Mutations in a minibinder against the PTS system nitrogen regulatory IIA component

The target is the PTS system nitrogen regulatory IIA component from Hyphomicrobiales.

Target sequence: MKISELITPDRVVARIAAPNRRQVIKELSRIAAESVGLNRDDIFEAVVSRRGSMTIGLGRGTAIPHATVRGIDRPVGVFARLDPAVDFEAVDGIPADIVMLVLAPEGDERPLLVAMSCVARSMRDSALVSRLRTAKDAEALYLLLTSDAWQGAEPALAEASTGT

Starting binder sequence: GEEEIIKALKVSAVRLLMSFVDLYDEAEKQGDKENADKAASGIAAAYRLNAALYSGEGVTVKEYIAMNDKIVKDNKELKKKVDEAAQ

Folding the sequences together gives this model.
């Protein structure tokens, strides 16, 4: 699975300004609901009622709020930068400035876990994350998240030209 | 201390999750449904360990270590199978 399978341009947000993680999740839920035609309160409640970590990833200022919901056939993501950064209880104590909401169809946890893991793998890429933090706008963010040139750790033969 | 061990286990759970994702992707590329299913089970196990470490519900640090050690063993075994199939 690739990030391009989770997001569309309307689900990439250059900046959310919110005081705490509940308000961040509210805003992400609203964006998801408007994009895919769901009830925003249903999404919000599904995410906040979920036990465990809302910080799946490496910490380092990243968080992956997530849930299963009714009314979708496949996983759906919402990407945002947070300014200011917001506490998501990361293991390293660093507040999150990069978040990806991940929703998956209700009834089977596996699609959710695979989608979250795909996102977490990308957030492990420090070069990508650095570029996400400095991107000018939502269009640049979308291209960074969906381009194979930015996602691969082991690119093809063209890697010889980038320095071995 | 016990707090330092919990922090290390949280890091381990995330590392295991990522490793099983890589194995899932490779097994899917190989068309190996059995290994893909094992990788998905590993993702679920690492996710559950991570969630339990944050909730702190009714489990000792020793039990967390045992859960982690089992997931580590399963990861190493699956990685060997997936790597061998890639040859």

All structures and binding outcomes here are computed, not measured.

The first candidate carries Y47L, after which the binder likely binds much tighter than the starting design. Y47, on the binder's second helix, hydrogen bonds to target R50 and H66 and lies against I56, H66, L113 and M116. Leucine keeps just the nonpolar contacts with target I56 and M116. The pose shifts, bringing binder V11 to target V91, binder A44 to target L113, and binder Y54 into a hydrogen bond with the target's E89 backbone. The smaller side chain may let both helices settle better. This becomes the current lead.

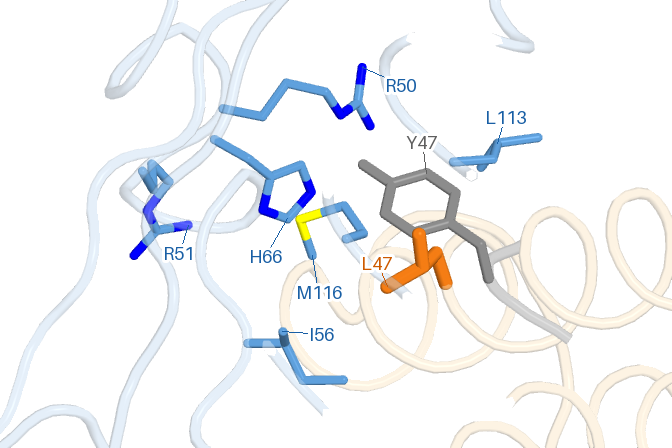
Y47L, with the old side chain in gray, the new one in orange, and target residues including R50, I56, H66 and M116 in blue. Here and below, any dashes link polar atoms that lie close in one sampled model; only those that persist from model to model count as bonds in the text.

For predicted binding, N50R is very harmful. Binder N50, on the second helix, rests against target I56. Arginine keeps that contact and adds hydrogen bonds to the target backbone at T55 and G57, so the contacts alone do not explain the loss.

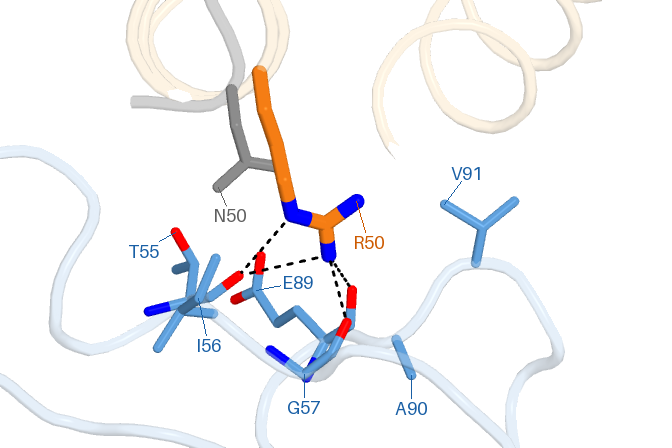
N50R beside target T55, I56 and G57.

In silico, the D37E candidate's affinity declines relative to the current lead. Binder D37, on the second helix, only grazes target R110, whereas the longer glutamate forms a salt bridge with it. An exposed ion pair may not repay the cost of ordering a more flexible side chain.

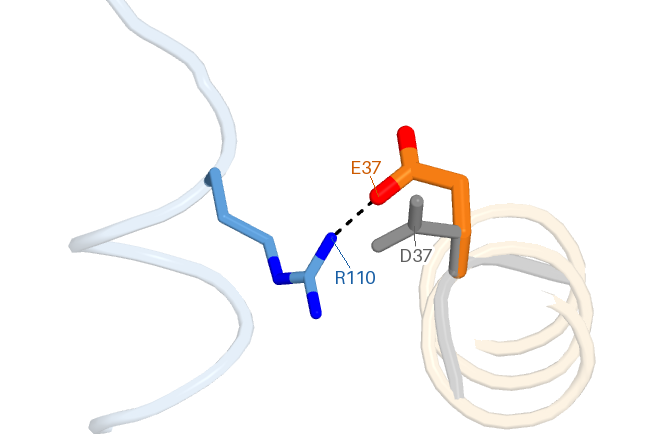
D37E with target R110.

It would seem that Y54K leaves predicted affinity far lower. The tyrosine, on the binder's second helix, leans on target E89 and hydrogen bonds to its backbone. Lysine bonds to the backbone of target T55 instead, apparently a poor substitute for the ring and its hold on E89.

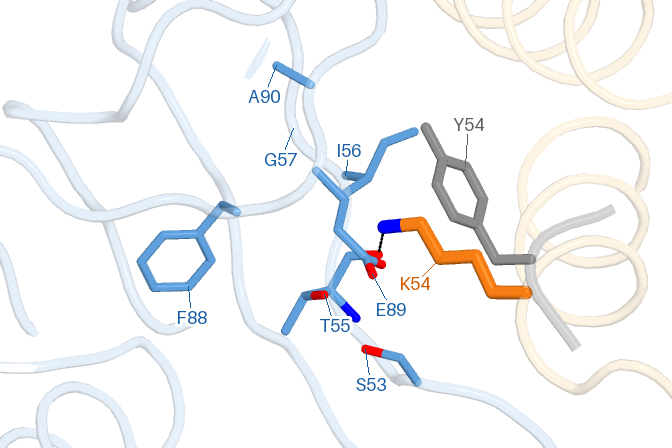
Y54K among target residues including T55, F88 and E89.

With N50W, the binder is expected to bind much less avidly. Tryptophan retains the contact with target I56, reaches V91 and hydrogen bonds to the T55 backbone. Elsewhere, binder S55 meets target R51, but binder L47 leaves target I56 and binder Y24 leaves target V114. The bulky ring may gain its contacts at its neighbors' expense.

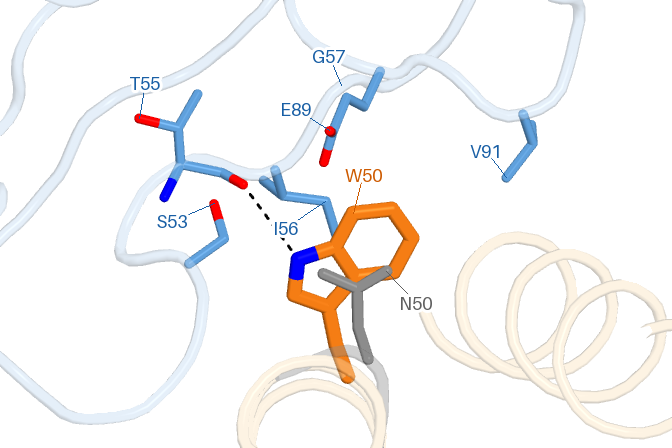
N50W near target T55, I56 and V91.

The L17R candidate, set against the current lead, is predicted to be a far weaker binder. L17, on the binder's first helix, sits against target I56. The arginine variant cannot be placed reliably on the target, so its contacts are unknown, but a charge plausibly suits this nonpolar spot badly.

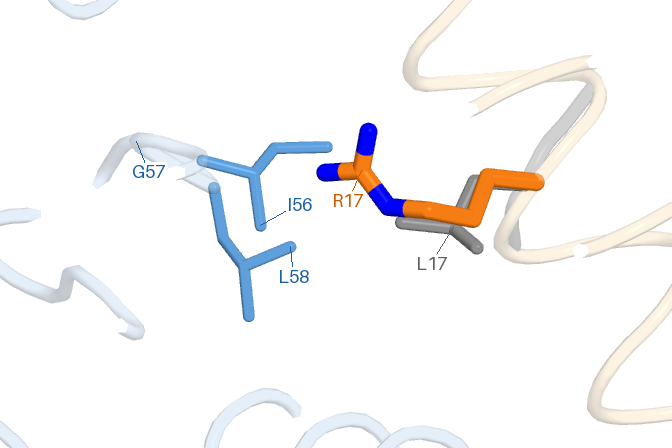
L17R laid onto the earlier design's pose, with target I56, G57 and L58.

After Y54N, the binder likely binds much more loosely. Asparagine gives up the tyrosine's packing and hydrogen bond at target E89 and merely brushes T55. Binder Y24 also loses target V114. Like lysine, this short amide seems unable to stand in for the aromatic side chain.

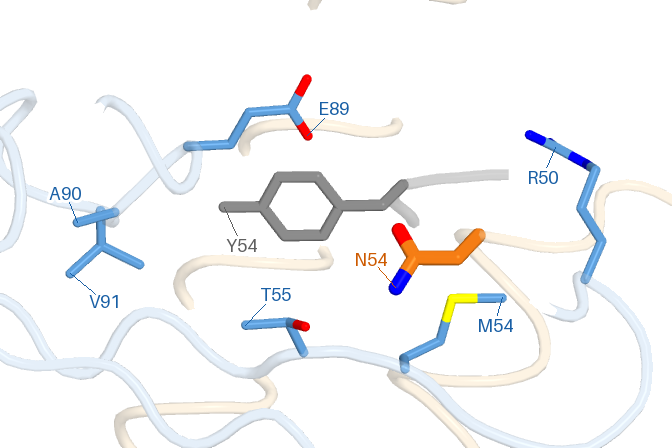
Y54N with target T55, E89 and nearby residues.

For modelled binding, K7H is beneficial. Binder K7, on the first helix, scarcely reaches target V91, while histidine settles against it. A compact ring probably matches the valine better than a flexible, charged chain does, even though binder Y24 loses its packing with target V114. The current lead is now Y47L+K7H.

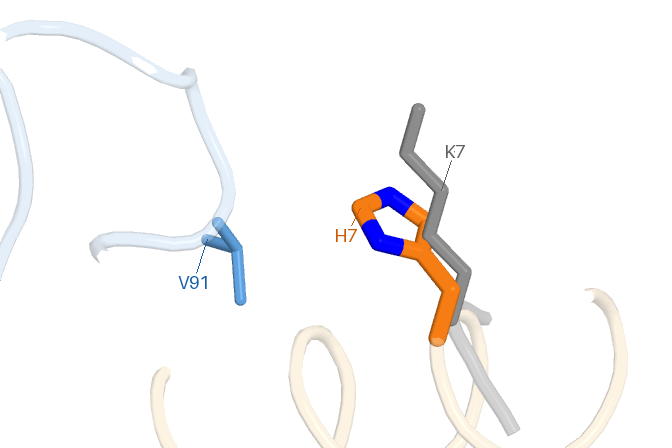
K7H next to target V91.

In silico, the K10M candidate's affinity falls steeply relative to the current lead. Binder K10, on the first helix, skims target V91, whereas methionine meets target R51 in a shifted pose. Binder R15 gains target V91 as binder V11 loses it, and binder M18 trades target A120 for L58 and V91. The rearranged helix appears to fit less well.

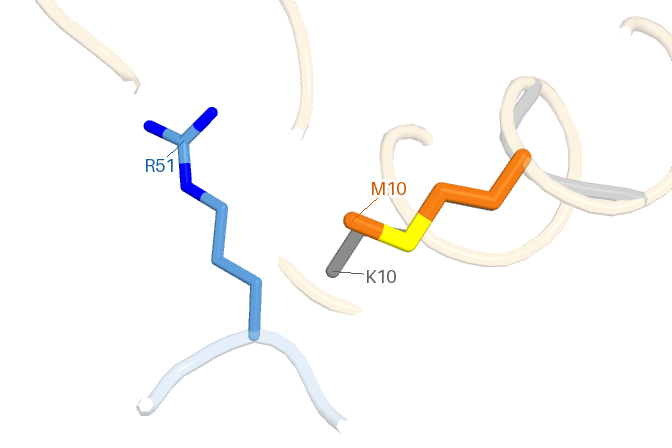
K10M with target R51, the old binder laid onto the new pose.

L47K appears to leave computed affinity much lower. Leucine touches target I56 and M116, while lysine keeps M116, drops I56 and hydrogen bonds to H66. Binder V14 moves from target I56 and L58 to V91, binder A40 loses target R110, and binder Y24 regains target V114. Both tyrosine and lysine bond to target H66 and trail leucine, suggesting that nonpolar fit matters more here than that bond.

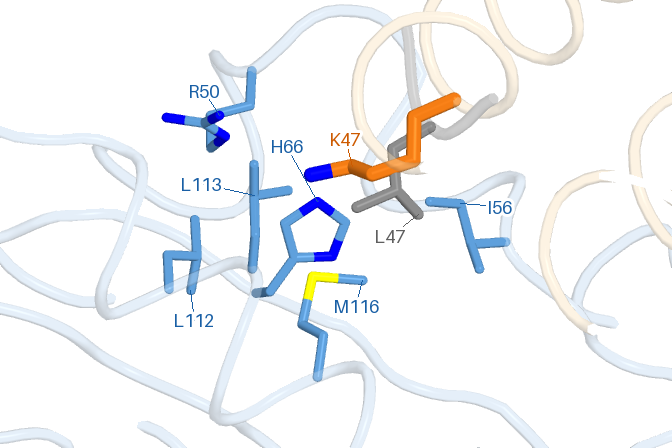
L47K among target residues including I56, H66 and M116.

With D22K, the binder is expected to bind about as before. Binder D22, on the first helix, forms a salt bridge with target R124, and lysine finds no lasting partner. The bridge evidently adds little, perhaps because water competes for both charges. The current lead keeps D22.

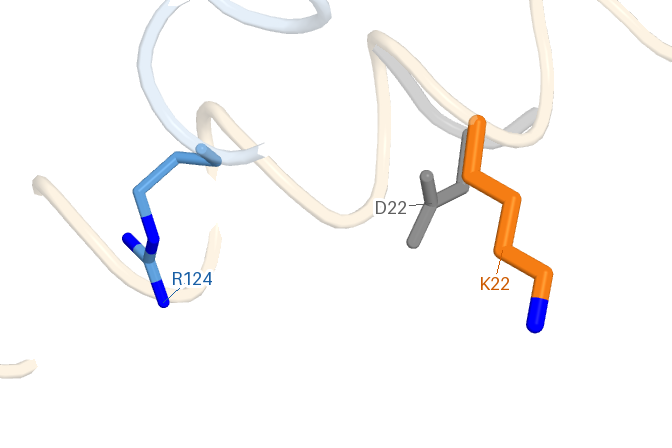
D22K with target R124.

Set against the current lead, the Y24K candidate is a weaker binder in the prediction. Binder Y24, on the first helix, lightly contacts target R110, V114 and S117, and lysine retains only a glancing contact with S117. Binder A40 and I43 also lose target R110 and L113, respectively, so the ring may help support nearby packing.

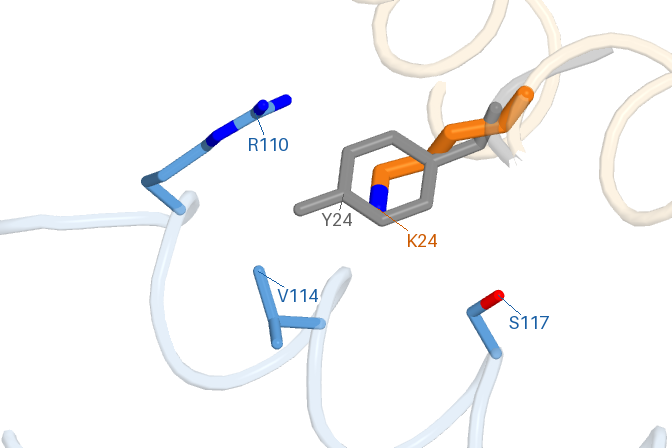
Y24K facing target R110, V114 and S117.

After N50L, the binder likely binds far more loosely. Unlike asparagine, leucine holds no stable contact with target I56 or its surroundings. Binder V14 and L17 also come away from target I56, and V14 from target L58. Leucine is close to asparagine in size, which suggests that polarity or shape matters here as well as bulk.

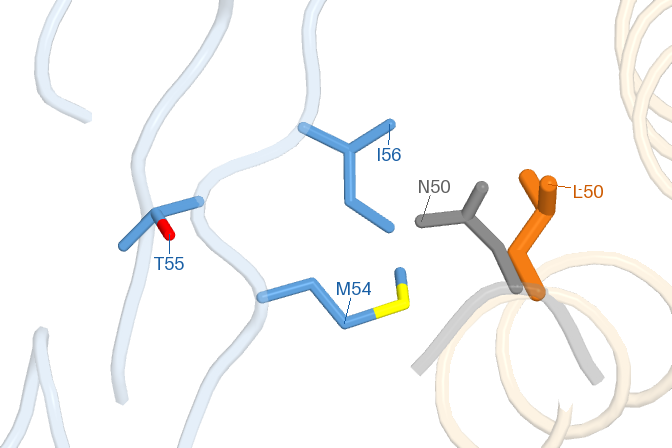
N50L beside target M54, T55 and I56.

For predicted binding, Y54E is severely harmful. The hydrogen bond to the target's E89 backbone disappears, and glutamate only grazes target G52 and T55. Binder V14 gains target V91, but binder L17 and A40 lose target I56 and R110, respectively. Positive, neutral and negative replacements all fare badly, pointing to the missing tyrosine as the cause.

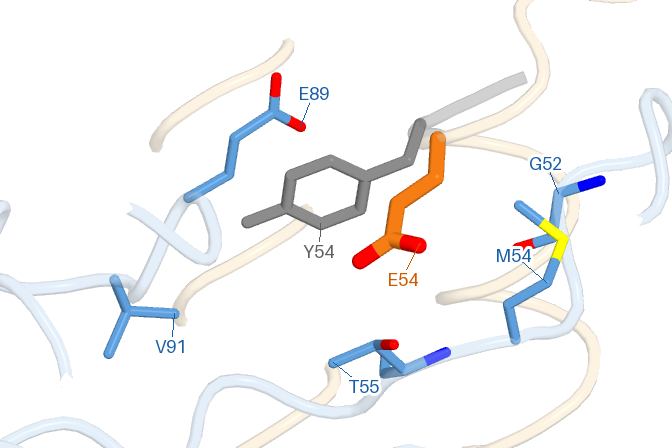
Y54E near target G52, T55 and E89.

In silico, the R48K candidate's affinity is on par with the current lead. At this position on the binder's second helix, either side chain forms a salt bridge with target E109, so the two positive groups seem interchangeable. R48 stays.

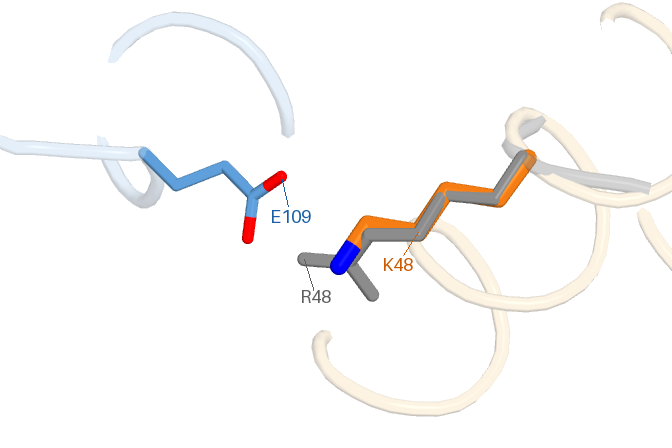
R48K opposite target E109.

It would seem that N50K leaves modelled affinity far lower. Lysine stays against target I56 and adds a hydrogen bond to the T55 backbone, while binder A51 and S55 pick up target R51. However, binder V14 exchanges target I56 and L58 for V91, and binder L17 loses target I56. The new contacts probably cannot offset the disturbed hydrophobic packing.

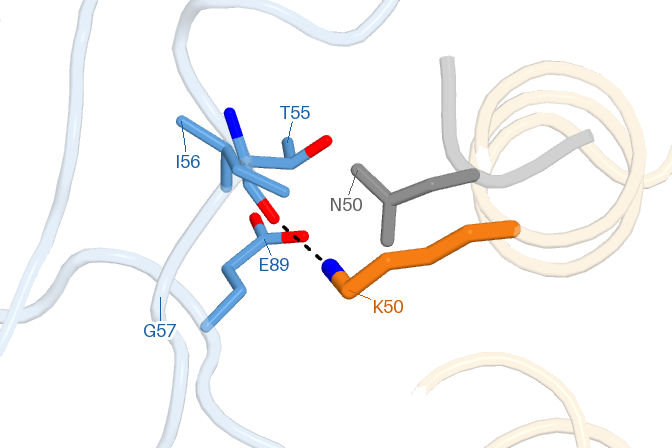
N50K with target T55, I56, G57 and E89.

With E57F, the binder is predicted to bind much less avidly. E57, in a binder loop, makes faint contact with target R50, and phenylalanine has no consistent partner. Binder V14 loses target I56, and binder A40 loses target R110. Removing a negative charge near the target's arginines may matter more than the faint contact suggests.

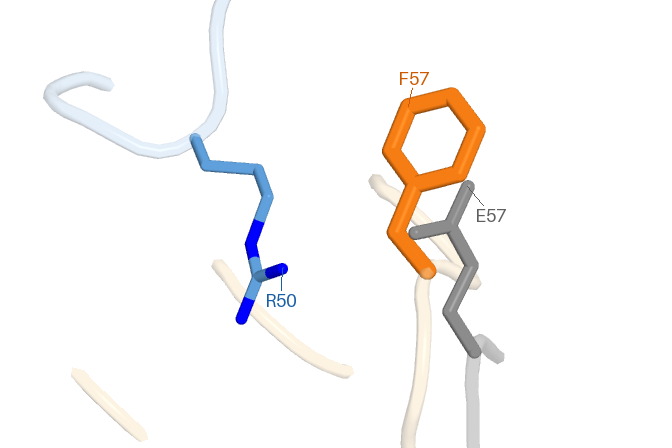
E57F near target R50.

The A40L candidate, set against the current lead, is predicted to be a stronger binder. Alanine, on the binder's second helix, touches only target R110, while leucine extends across R110, L113 and V114. Binder I43 loses target L113, but fuller coverage of this largely nonpolar patch of target helix seems to outweigh that. A40L is carried forward.

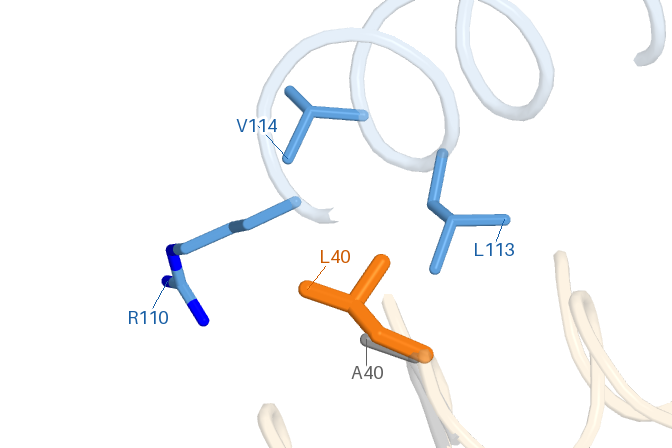
A40L against target R110, L113 and V114.

The best design overall is Y47L+K7H+A40L, with a confidently modelled interface and far better predicted binding than the start.

Final binder sequence: GEEEIIHALKVSAVRLLMSFVDLYDEAEKQGDKENADKALSGIAAALRLNAALYSGEGVTVKEYIAMNDKIVKDNKELKKKVDEAAQ

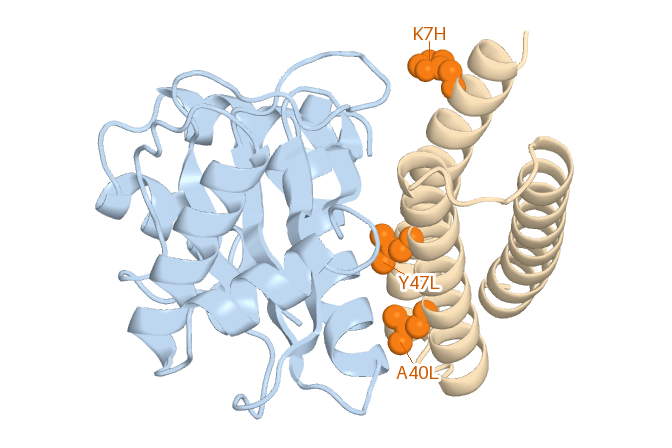
The whole final complex, with the target in pale blue, the binder in pale orange, and the side chains from K7H, A40L and Y47L as orange spheres.

The predictions favor a binder that covers the target's nonpolar surfaces with closely fitting side chains. On the binder's second helix, that means leucine at 47 against target I56 and M116, and leucine at 40 against target R110, L113 and V114. On the first helix, it means histidine at 7 against target V91 and leucine at 17 against target I56. They also favor keeping binder Y54 for the target's E89 backbone, and the small, polar binder N50, which in the final model touches target I56 and hydrogen bonds to the T55 backbone. Binder E57, finally paired with target R51, is best left acidic, and binder K10 and Y24 each outrank the one replacement tried.

The predictions tolerate lysine at binder positions 22 and 48, but disfavor positive charge at 17 and 47, longer or nonpolar side chains at 50, and lengthening D37 to glutamate. An added hydrogen bond or salt bridge is not by itself a sign of better predicted binding, especially when the packing around target I56 and L58 is lost along the way.